The site on this target, a DUF3747 domain-containing protein from Planktothricoides, poses a problem of mixed chemistry. Aromatic and aliphatic side chains lie among acidic and basic ones, on strands bordered by glycine-containing loops. A binder must cover the nonpolar surface while compensating any polar group that it takes away from water.

Target sequence: MAFLAATSFWANTTGKAGAQNFNKVEIDQSKVIVISTQLRQRYALTVIRQLADTRSCWTETNSGKSVIVKLDLLEFDFTGICQRSVDSGGYSIRMADQDLGLDYKVEVLSRDGTLVLVGTPYSPNLPELIIGQTHGISADPLKFFLNPGWRITQRTYEDQILGHYYFTHDLSAEAFHATQ

The starting design is a 76-residue minibinder: MEEEKYKFRFEIKDKKDKNFRVDALVVKEGKFANVYIKLTNENGDSIYFSLRVNRDASEDELEKHVIFFIKEYLRQ

Folding the sequences together gives this model.
């Protein structure tokens, strides 16, 4: 076994087998929504899940070109019906079944009168990933529309679900950019 | 403790004197410590949080951070 041949290449691919530590679970895309959340003077995102069909967790309403999202339960947490992400640390990008959480951060940016969901690379040499956008900007929660090929999966650790969501695409970042 | 992961647990009360159990899993990955929190009420219903902090935070700093975060959440 050649120690020098393996030191730089495989050390950065610890996620290739993926199954032992972190993984993803698919979720029904009709049972999840991504919304904007205004935090003081900036915008972030919230992922909301419909876990049971007992009662609706949210309603979408058109307001001009925007789609406003209203939460339908006053006590949303601890219901077994609805779940929401509760903090900003629970999102990353997964592409071609590779966890890119160390390569990109997920940001909500204001651009050209919309909010844009962006994978911002830590390396200045890599282009951004444009994941989706709202229609317009509002202090009200707005629906993010994910661009084609993007979906939401949920992170797991040793088969336990986590409060962490992946913006997920089947192409690698390189292949994705080749199609843009 | 192992450098890559550890767990801790505590109980905390909200303003209405209701008990909650906090289970935290810390997994260090790259330059970050990922903190996965499960908050369980007296009925056994749970919600989940995911925090990402600097890898260099000590175990004591992380535990204090989680306590502060949950207290702030429960004050809402």
């Amino acid at each position: 076994m050649a120690f020098l041949a393996a030191t730089s290449f495989w050390a950065n691919t610890t996620g290739k087998a993926g199954a032992q530590n972190f993984n993803k679970v698919e979720i029904d895309q009709s049972k999840v929504i991504v919304i904007s959340t205004q935090l003081r003077q900036r915008y972030a995102l919230t992922v909301i899940r419909q876990l049971a069909d007992t009662r609706s967790c949210w309603t979408e309403t058109n307001s001009g070109k925007s789609v406003i999202v209203k939460l339908d339960l006053l006590e949303f947490d601890f219901t077994g019906i609805c779940q929401r992400s509760v903090d900003s640390g629970g999102y990353s990008i997964r592409m071609a079944d590779q966890d890119l959480g160390l390569d990109y951060k997920v940001e909500v940016l204001s651009r050209d009168g919309t909010l844009v969901l962006v994978g911002t690379p830590y390396s200045p040499n890599l282009p951004e990933l444009i994941i989706g956008q709202t229609h317009g900007i509002s202090a009200d929660p707005l629906k993010f529309f994910l661009n084609p090929g993007w979906r939401i999966t949920q992170r797991t650790y040793e088969d336990q679900i986590l409060g962490h969501y992946y913006f997920t695409h089947d192409l690698s970042a390189e292949a994705f950019h080749a199609t843009q | 403790m192992e450098e890559e992961k550890y767990k801790f647990r505590f109980e905390i009360k909200d303003k209405k004197d209701k008990n909650f159990r906090v289970d935290a899993l810390v997994v260090k990955e790259g330059k970050f410590a990922n903190v996965y929190i499960k908050l369980t009420n007296e009925n056994g219903d749970s919600i989940y949080f995911s925090l990402r902090v600097n890898r260099d935070a000590s175990e004591d700093e992380l535990e204090k951070h989680v306590i502060f975060f949950i207290k702030e959440y429960l004050r809402q």

All structures here are predicted, and every effect described is a model's assessment of the interface, with nothing measured. Each variant is built on and compared with the reference, meaning the best design so far, initially the starting sequence. Substitutions always belong to the binder.

## Variant 1: Arg52Val

Arg52Val is computed to be unfavorable. On the binder's fourth strand, arginine hydrogen bonds to the backbone of target Gly101. Valine, short and nonpolar, rests against target Gly89 instead. The binder shifts, its Tyr48 reaching target Gln83 and its Glu29 leaving target Phe22. Losing arginine's reach and polar tip probably contributes to the cost.

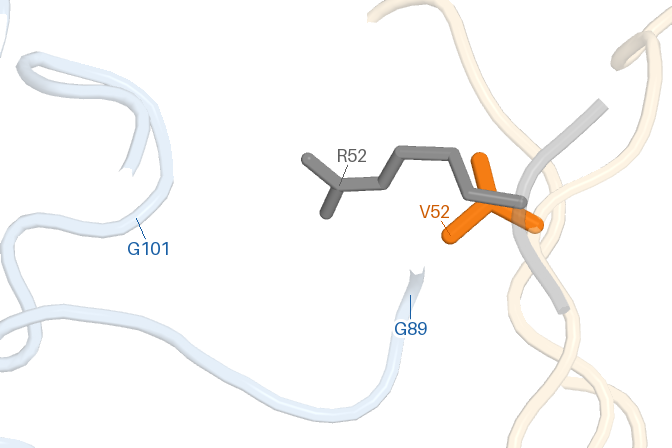
Arg52Val near target Gly89 and Gly101, with the old side chain gray, the new one orange and target residues blue. The close-ups each come from a single predicted structure, whose polar contacts are dashed; the text follows the consensus of the predictions, so the two can differ.

## Variant 2: Leu25Lys

Leu25Lys is predicted to be severely damaging. Leucine, on the second strand, lies against the ring of target Tyr157, whereas the lysine variant cannot be placed reliably on the target. A likely reason is that covering this ring would force lysine's charge to shed water. With no other substitution present, the effect belongs to position 25.

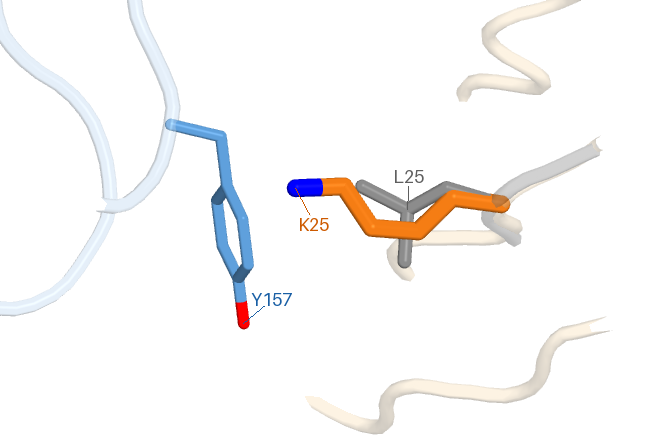
Leu25Lys beside target Tyr157, with the variant laid onto the earlier design's pose.

## Variant 3: Leu25Ala + Phe69Arg

The pair Leu25Ala + Phe69Arg is computed to be strongly unfavorable, and no dependable binding arrangement emerges. Alanine removes most of the side chain that covers target Tyr157. Arginine puts a charge into the binder's helix, where phenylalanine only grazes target Val86 and Asp87. Either change could be responsible.

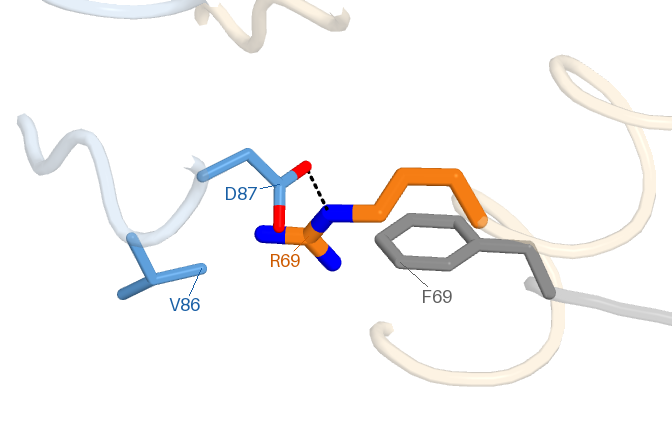
Phe69Arg near target Val86 and Asp87.

## Variant 4: Leu25Glu + Phe32Trp

Together, Leu25Glu + Phe32Trp are predicted to be highly damaging, leaving the binder's position uncertain. Glutamate brings a charge to the contact with target Tyr157, while tryptophan enlarges a third-strand ring that sits against target Leu102 and Tyr122. The result fits a need for a sizable nonpolar residue at 25, but tryptophan's share is unknown.

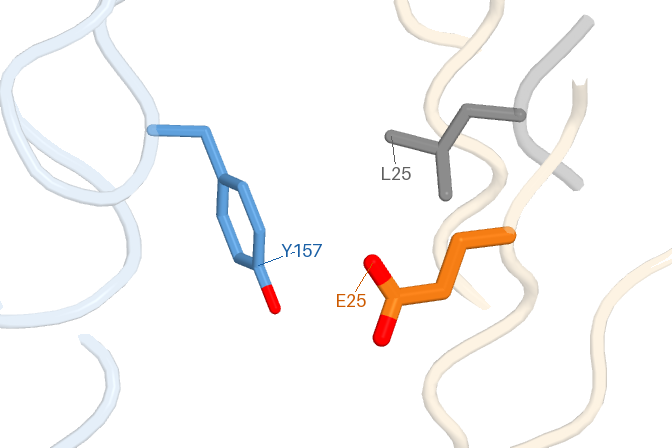
Leu25Glu beside target Tyr157.

## Variant 5: Glu29Trp + Leu51Met

Glu29Trp + Leu51Met is computed to be favorable. On the second strand, glutamate touches target Phe22 and Leu102 and forms a salt bridge with target Arg155. Tryptophan gives up the bridge but keeps both nonpolar neighbors and extends to target Gly18, Ala19, Asp99 and Gly101. On the fourth strand, leucine's contact with target Asp87 gives way to methionine brushing target Ser88 and Gly89. The binder also moves, bringing its Lys5 against target Tyr157 and Glu158.

The broad indole ring may bury enough surface to outweigh an ion pair, although neither substitution is tested alone. Both are carried into the new reference.

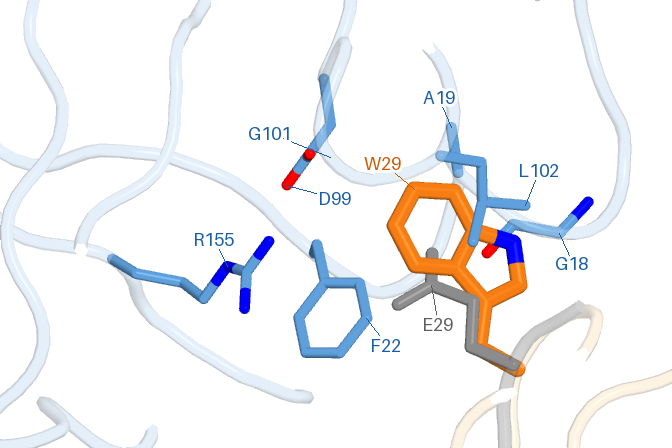
Glu29Trp among target Gly18, Ala19, Phe22, Asp99, Gly101, Leu102 and Arg155.

## Variant 6: Ile47Asp + Arg52Ile

The prediction for Ile47Asp + Arg52Ile is severely damaging, with no trustworthy placement of the binder. Ile47, on the fourth strand, contacts target Asp77 and Phe78, so aspartate would face both a like charge and a nonpolar ring. Isoleucine at 52 cannot make arginine's hydrogen bonds, which in this reference reach target Tyr122 as well as the Gly101 backbone. Both changes are plausible liabilities.

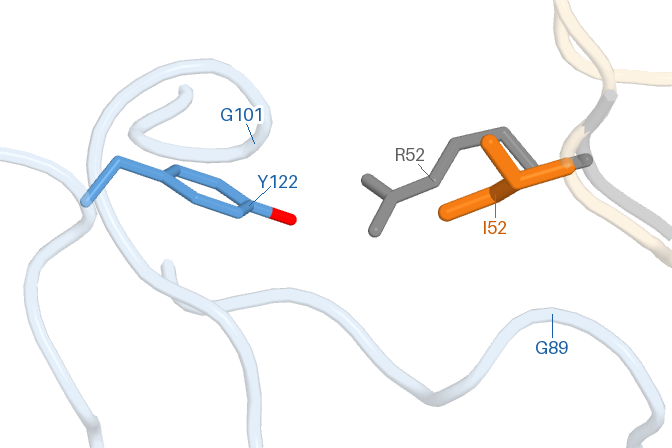
Arg52Ile near target Gly89, Gly101 and Tyr122, with the variant laid onto the earlier design's pose.

## Variant 7: Arg52Val

In the Trp29 and Met51 background, Arg52Val is again computed to be unfavorable. Hydrogen bonds to target Gly101 and Tyr122 are exchanged for a glancing contact with target Gly89. The binder shifts, and its Lys5 fits less closely against target Glu158. A cost in both backgrounds suggests that valine itself suits this position poorly.

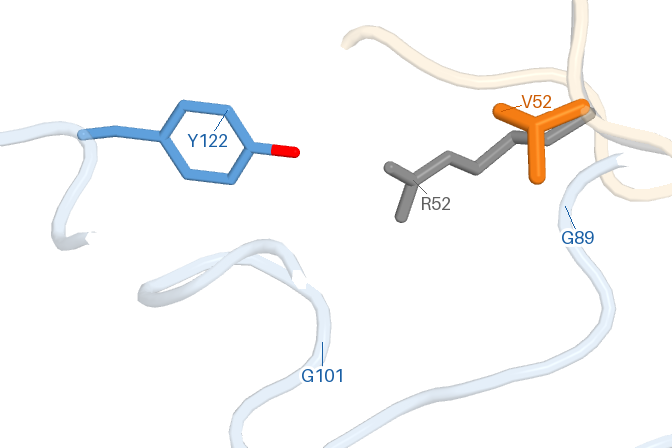
Arg52Val with target Gly89, Gly101 and Tyr122.

## Variant 8: Asn41Asp + Phe69Leu

Asn41Asp + Phe69Leu is predicted to be very damaging, and the model finds no convincing complex. Asn41, on the third strand, lies against target Phe78; aspartate has nearly the same shape but is more costly to remove from water. Leucine shrinks the helix residue that now contacts target Val86. Changes that look conservative can thus matter greatly, though these cannot be separated.

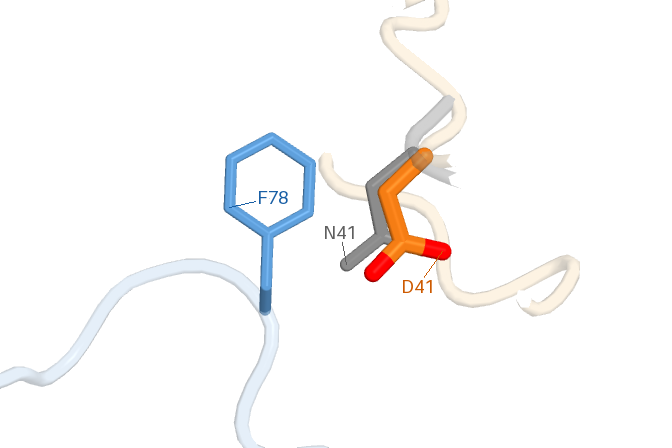
Asn41Asp beside target Phe78, with the variant laid onto the earlier design's pose.

## Variant 9: Phe20Arg + Val27Asn

Combining Phe20Arg + Val27Asn is computed to be strongly unfavorable. Both original residues belong to the second strand, with Phe20 meeting target Phe78 and Val27 meeting target Phe22 and Tyr157. Once both are polar, the binder has no well-defined position. Loss of nonpolar cover for the target's rings is a reasonable explanation, at either site or both.

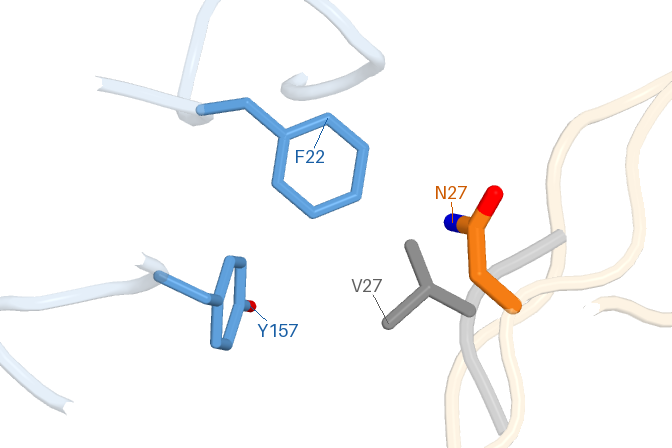
Val27Asn near target Phe22 and Tyr157.

## Variant 10: Glu3Tyr

Glu3Tyr is predicted to be damaging. In the binder's N-terminal loop, glutamate touches target Gly18 and Tyr157 and hydrogen bonds to target Asn21. Tyrosine keeps the Asn21 bond and Tyr157 contact, adding a hydrogen bond to that same Tyr157 and a backbone bond with target Gly15. These local gains do not explain the outcome. The cost may lie elsewhere, since binder Arg52 loses its bond to target Gly101 and binder Lys5 loosens against target Glu158.

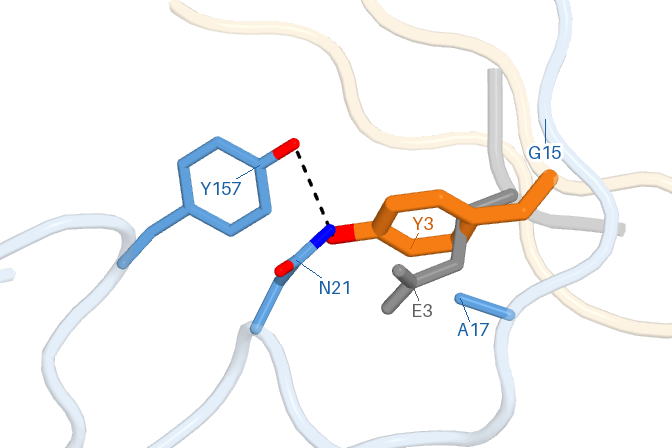
Glu3Tyr near target Gly15, Ala17, Asn21 and Tyr157, with the old binder laid onto the new pose.

## Variant 11: Tyr48Phe + Arg52Lys

Tyr48Phe + Arg52Lys is predicted to be tolerated, with essentially no net change, so the reference stays. Phenylalanine, on the fourth strand, keeps tyrosine's contact with target Gly163 and adds target Gln83. Lysine loses arginine's hydrogen bonds and only skims target Gly89 and Gly101. As the binder moves, its Glu3 bonds to the backbone of target Ala19. A long cationic side chain may be enough at 52, or the gains elsewhere may conceal a loss.

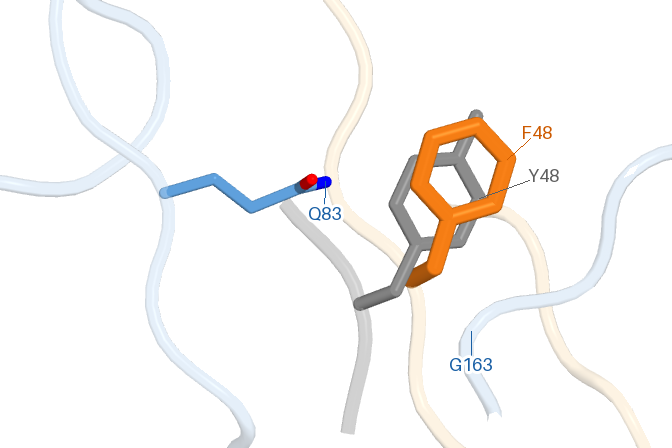
Tyr48Phe beside target Gln83 and Gly163.

## Variant 12: Arg52Phe

Arg52Phe alone is computed to be strongly unfavorable. The ring settles against target Gly89 but cannot replace the hydrogen bonds to target Gly101 and Tyr122. The binder shifts, and its Phe32 separates from target Leu102. Bulk is apparently no substitute for a flexible, positively charged side chain here.

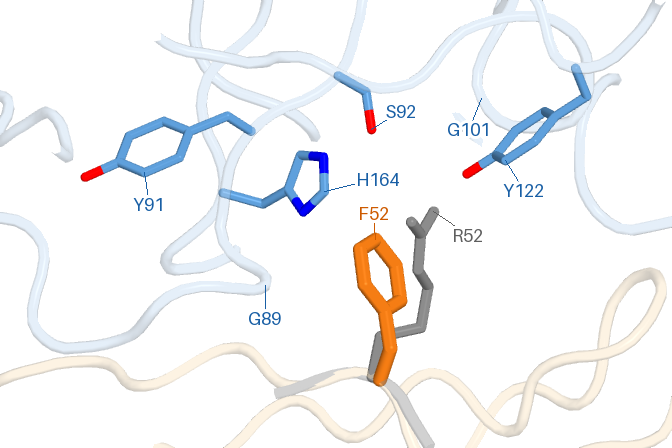
Arg52Phe among target Gly89, Tyr91, Ser92, Gly101, Tyr122 and His164.

## Variant 13: Ser50Asn

Ser50Asn is computed to be neutral and is not carried forward. Serine, on the fourth strand, hydrogen bonds to target His164 and pairs backbones with target Ser88. Asparagine keeps that pairing, adds another with target Val86, and bonds to target Ser85, Asp87 and the Gly163 backbone, while merely touching His164. The binder shifts, bringing its Tyr73 against target Phe78. The richer network yields no advantage, perhaps because each new bond replaces one to water.

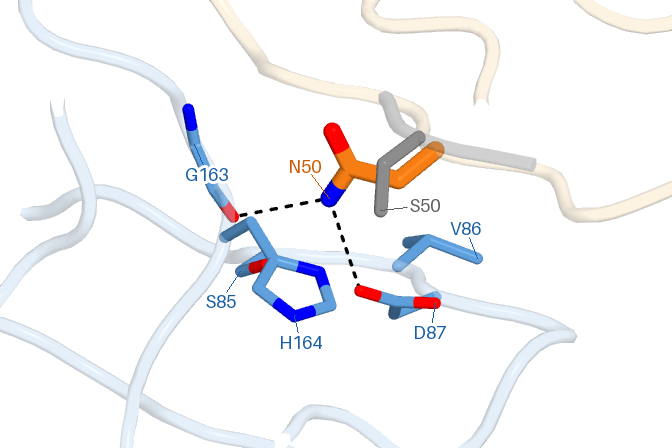
Ser50Asn among target Ser85, Val86, Asp87, Gly163 and His164.

## Variant 14: Tyr36Met

For Tyr36Met, the effect is predicted to be damaging. Tyrosine, on the third strand, contacts target Phe22, Leu162 and His164 and hydrogen bonds to target Arg155. Methionine retains only Phe22 and Leu162. In the shifted complex, binder Lys31 reaches target Tyr122 and binder Lys5 loosens against target Glu158. One interpretation is that a nonpolar side chain offers the nearby arginine and histidine too little.

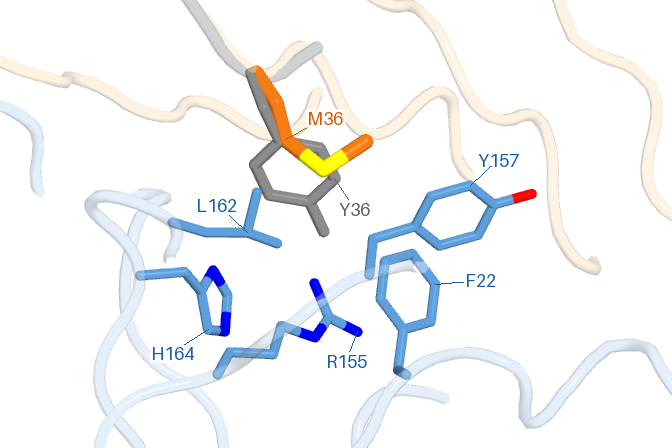
Tyr36Met with target Phe22, Arg155, Tyr157, Leu162 and His164.

## Variant 15: Tyr36Asp

Tyr36Asp is predicted to be advantageous and becomes the reference. Of tyrosine's partners, aspartate keeps only target Leu162, so its own contacts do not explain the gain. The binder repositions: its Asn34 meets target Phe22, and its Arg52 adds hydrogen bonds to target Ser92 and the Tyr91 backbone, although its Lys5 again loosens against target Glu158.

A smaller side chain may permit this new fit. Negative charge near target Arg155 could also distinguish aspartate from methionine, but no salt bridge appears.

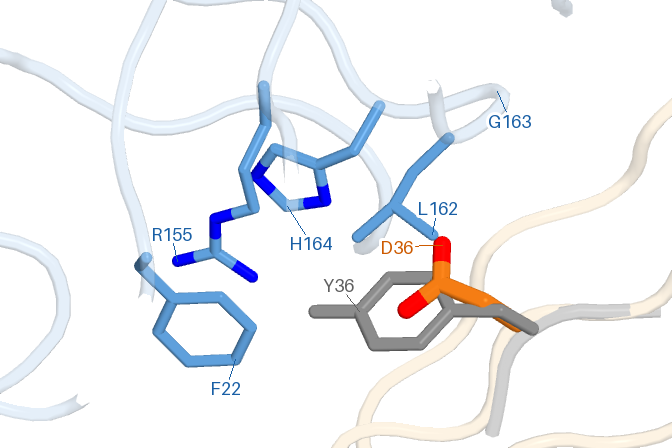
Tyr36Asp with target Phe22, Arg155, Leu162, Gly163 and His164.

## Variant 16: Phe20Leu

Phe20Leu is predicted to be tolerated, with no clear gain, and is not kept. Leucine makes only light contact with target Phe78, where phenylalanine fits snugly. As the binder shifts, its Glu3 gains contact with target Ala17 and a bond to the Gly18 backbone. Binder Arg52 trades its bonds to target Tyr91 and Ser92 for backbone pairing with target Ser88. An aromatic ring therefore seems optional at 20.

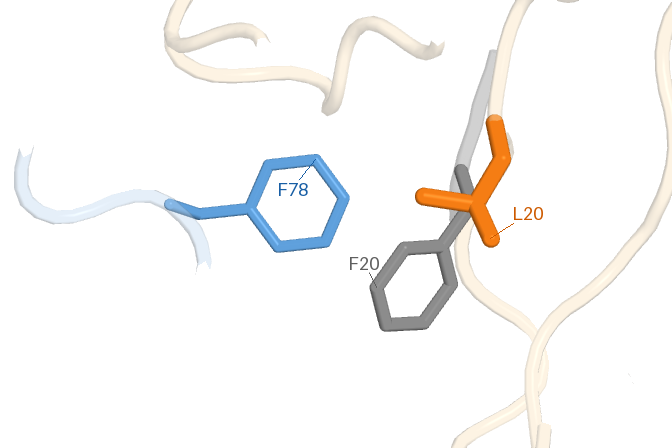
Phe20Leu beside target Phe78.

## Variant 17: Lys5Asn + Asn34Tyr

Taken together, Lys5Asn + Asn34Tyr are computed to be unfavorable. Lysine, on the first strand, lies along target Tyr157 and forms a salt bridge with target Glu158; asparagine offers just a hydrogen bond to Tyr157. On the third strand, tyrosine keeps Asn34's contact with target Phe22 but loses its hydrogen bond to target Arg155.

Binder Asp36 gains a bond to the target Gly163 backbone, while binder Glu3 loses its bond to target Tyr157 and binder Arg52 releases target Tyr91 and Ser92. Either substitution could account for the decline by removing a partner from a charged target residue.

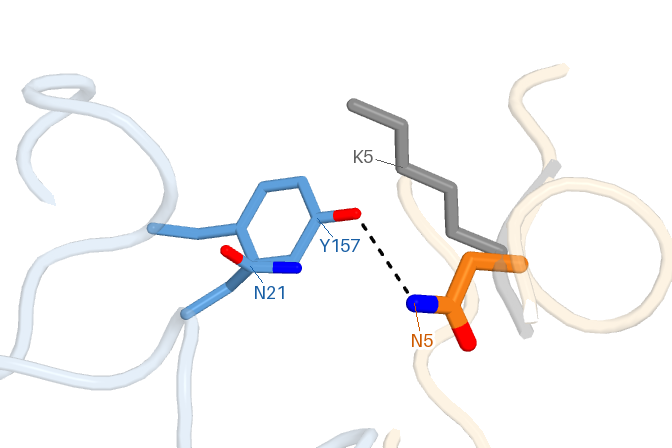
Lys5Asn near target Asn21 and Tyr157, with the old binder laid onto the new pose.

## Variant 18: Gly30Tyr + Arg52Val

Gly30Tyr + Arg52Val is predicted to be severely damaging. In a binder loop, tyrosine makes firm contact with target Leu102, which glycine scarcely reaches. Valine, however, finds no lasting partner, forfeiting arginine's bonds to target Tyr91, Ser92, Gly101 and Tyr122. The binder shifts, pulling its Trp29 from target Asp99 and its Phe32 from target Tyr122. Valine's earlier costs implicate it, but replacing a flexible loop glycine may add to the damage.

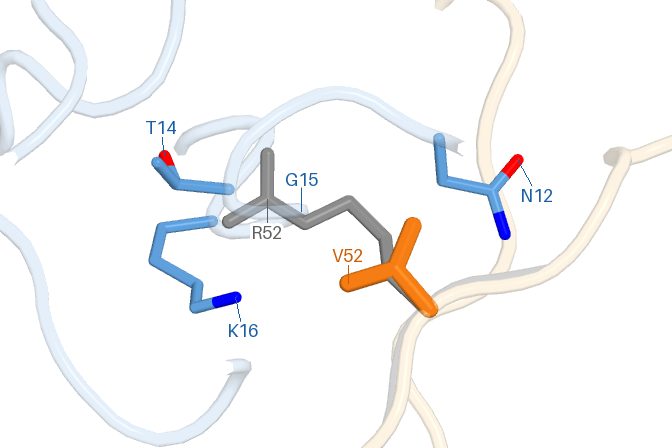
Arg52Val with target Asn12, Thr14, Gly15 and Lys16, with the old binder laid onto the new pose.

## What this target asks of a binder

The best design overall is variant 15, carrying Glu29Trp + Tyr36Asp + Leu51Met. Its interface is predicted with confidence and is computed to be far more favorable than that of the starting design.

Final sequence: MEEEKYKFRFEIKDKKDKNFRVDALVVKWGKFANVDIKLTNENGDSIYFSMRVNRDASEDELEKHVIFFIKEYLRQ

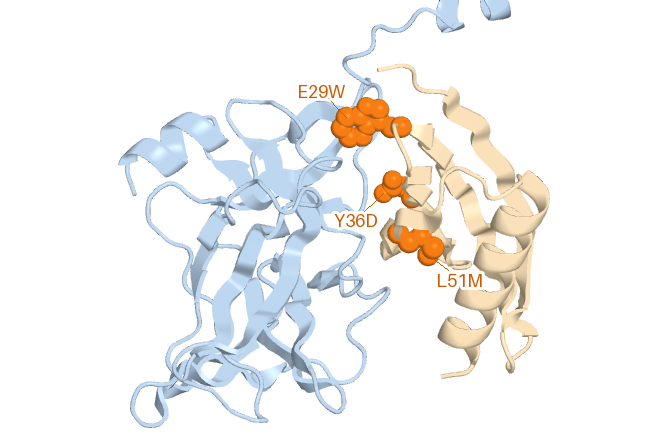
The whole final complex, with the target pale blue, the binder pale orange and side chains that differ from the start as orange spheres.

The predictions favor nonpolar cover for the target's aromatic residues. Binder Leu25 and Val27 cover target Tyr157, with the clearest evidence for leucine. Binder Trp29, introduced alongside Met51, spans target Phe22 and Leu102, while binder Phe32 meets target Leu102 and Tyr122. Around target Phe78, the favored arrangement is binder Leu39, Ile47, an uncharged Asn41, and phenylalanine or leucine at 20.

At the polar positions, the predictions favor a long cationic residue at binder 52, with arginine best supported, and a small acidic one at 36, where aspartate surpasses both tyrosine and methionine. Binder 50 accepts serine or asparagine. Binder Glu3 is preferred to tyrosine, and binder Lys5 and Asn34 are worth retaining as partners for target Glu158 and Arg155, although they are only tested together.

The predictions argue against charge at binder 25, nonpolar residues at 52 and, less directly, new charges beside target Phe78. Extra local contacts are not enough to justify a substitution, because the modelled fit of the whole binder can change with a single side chain.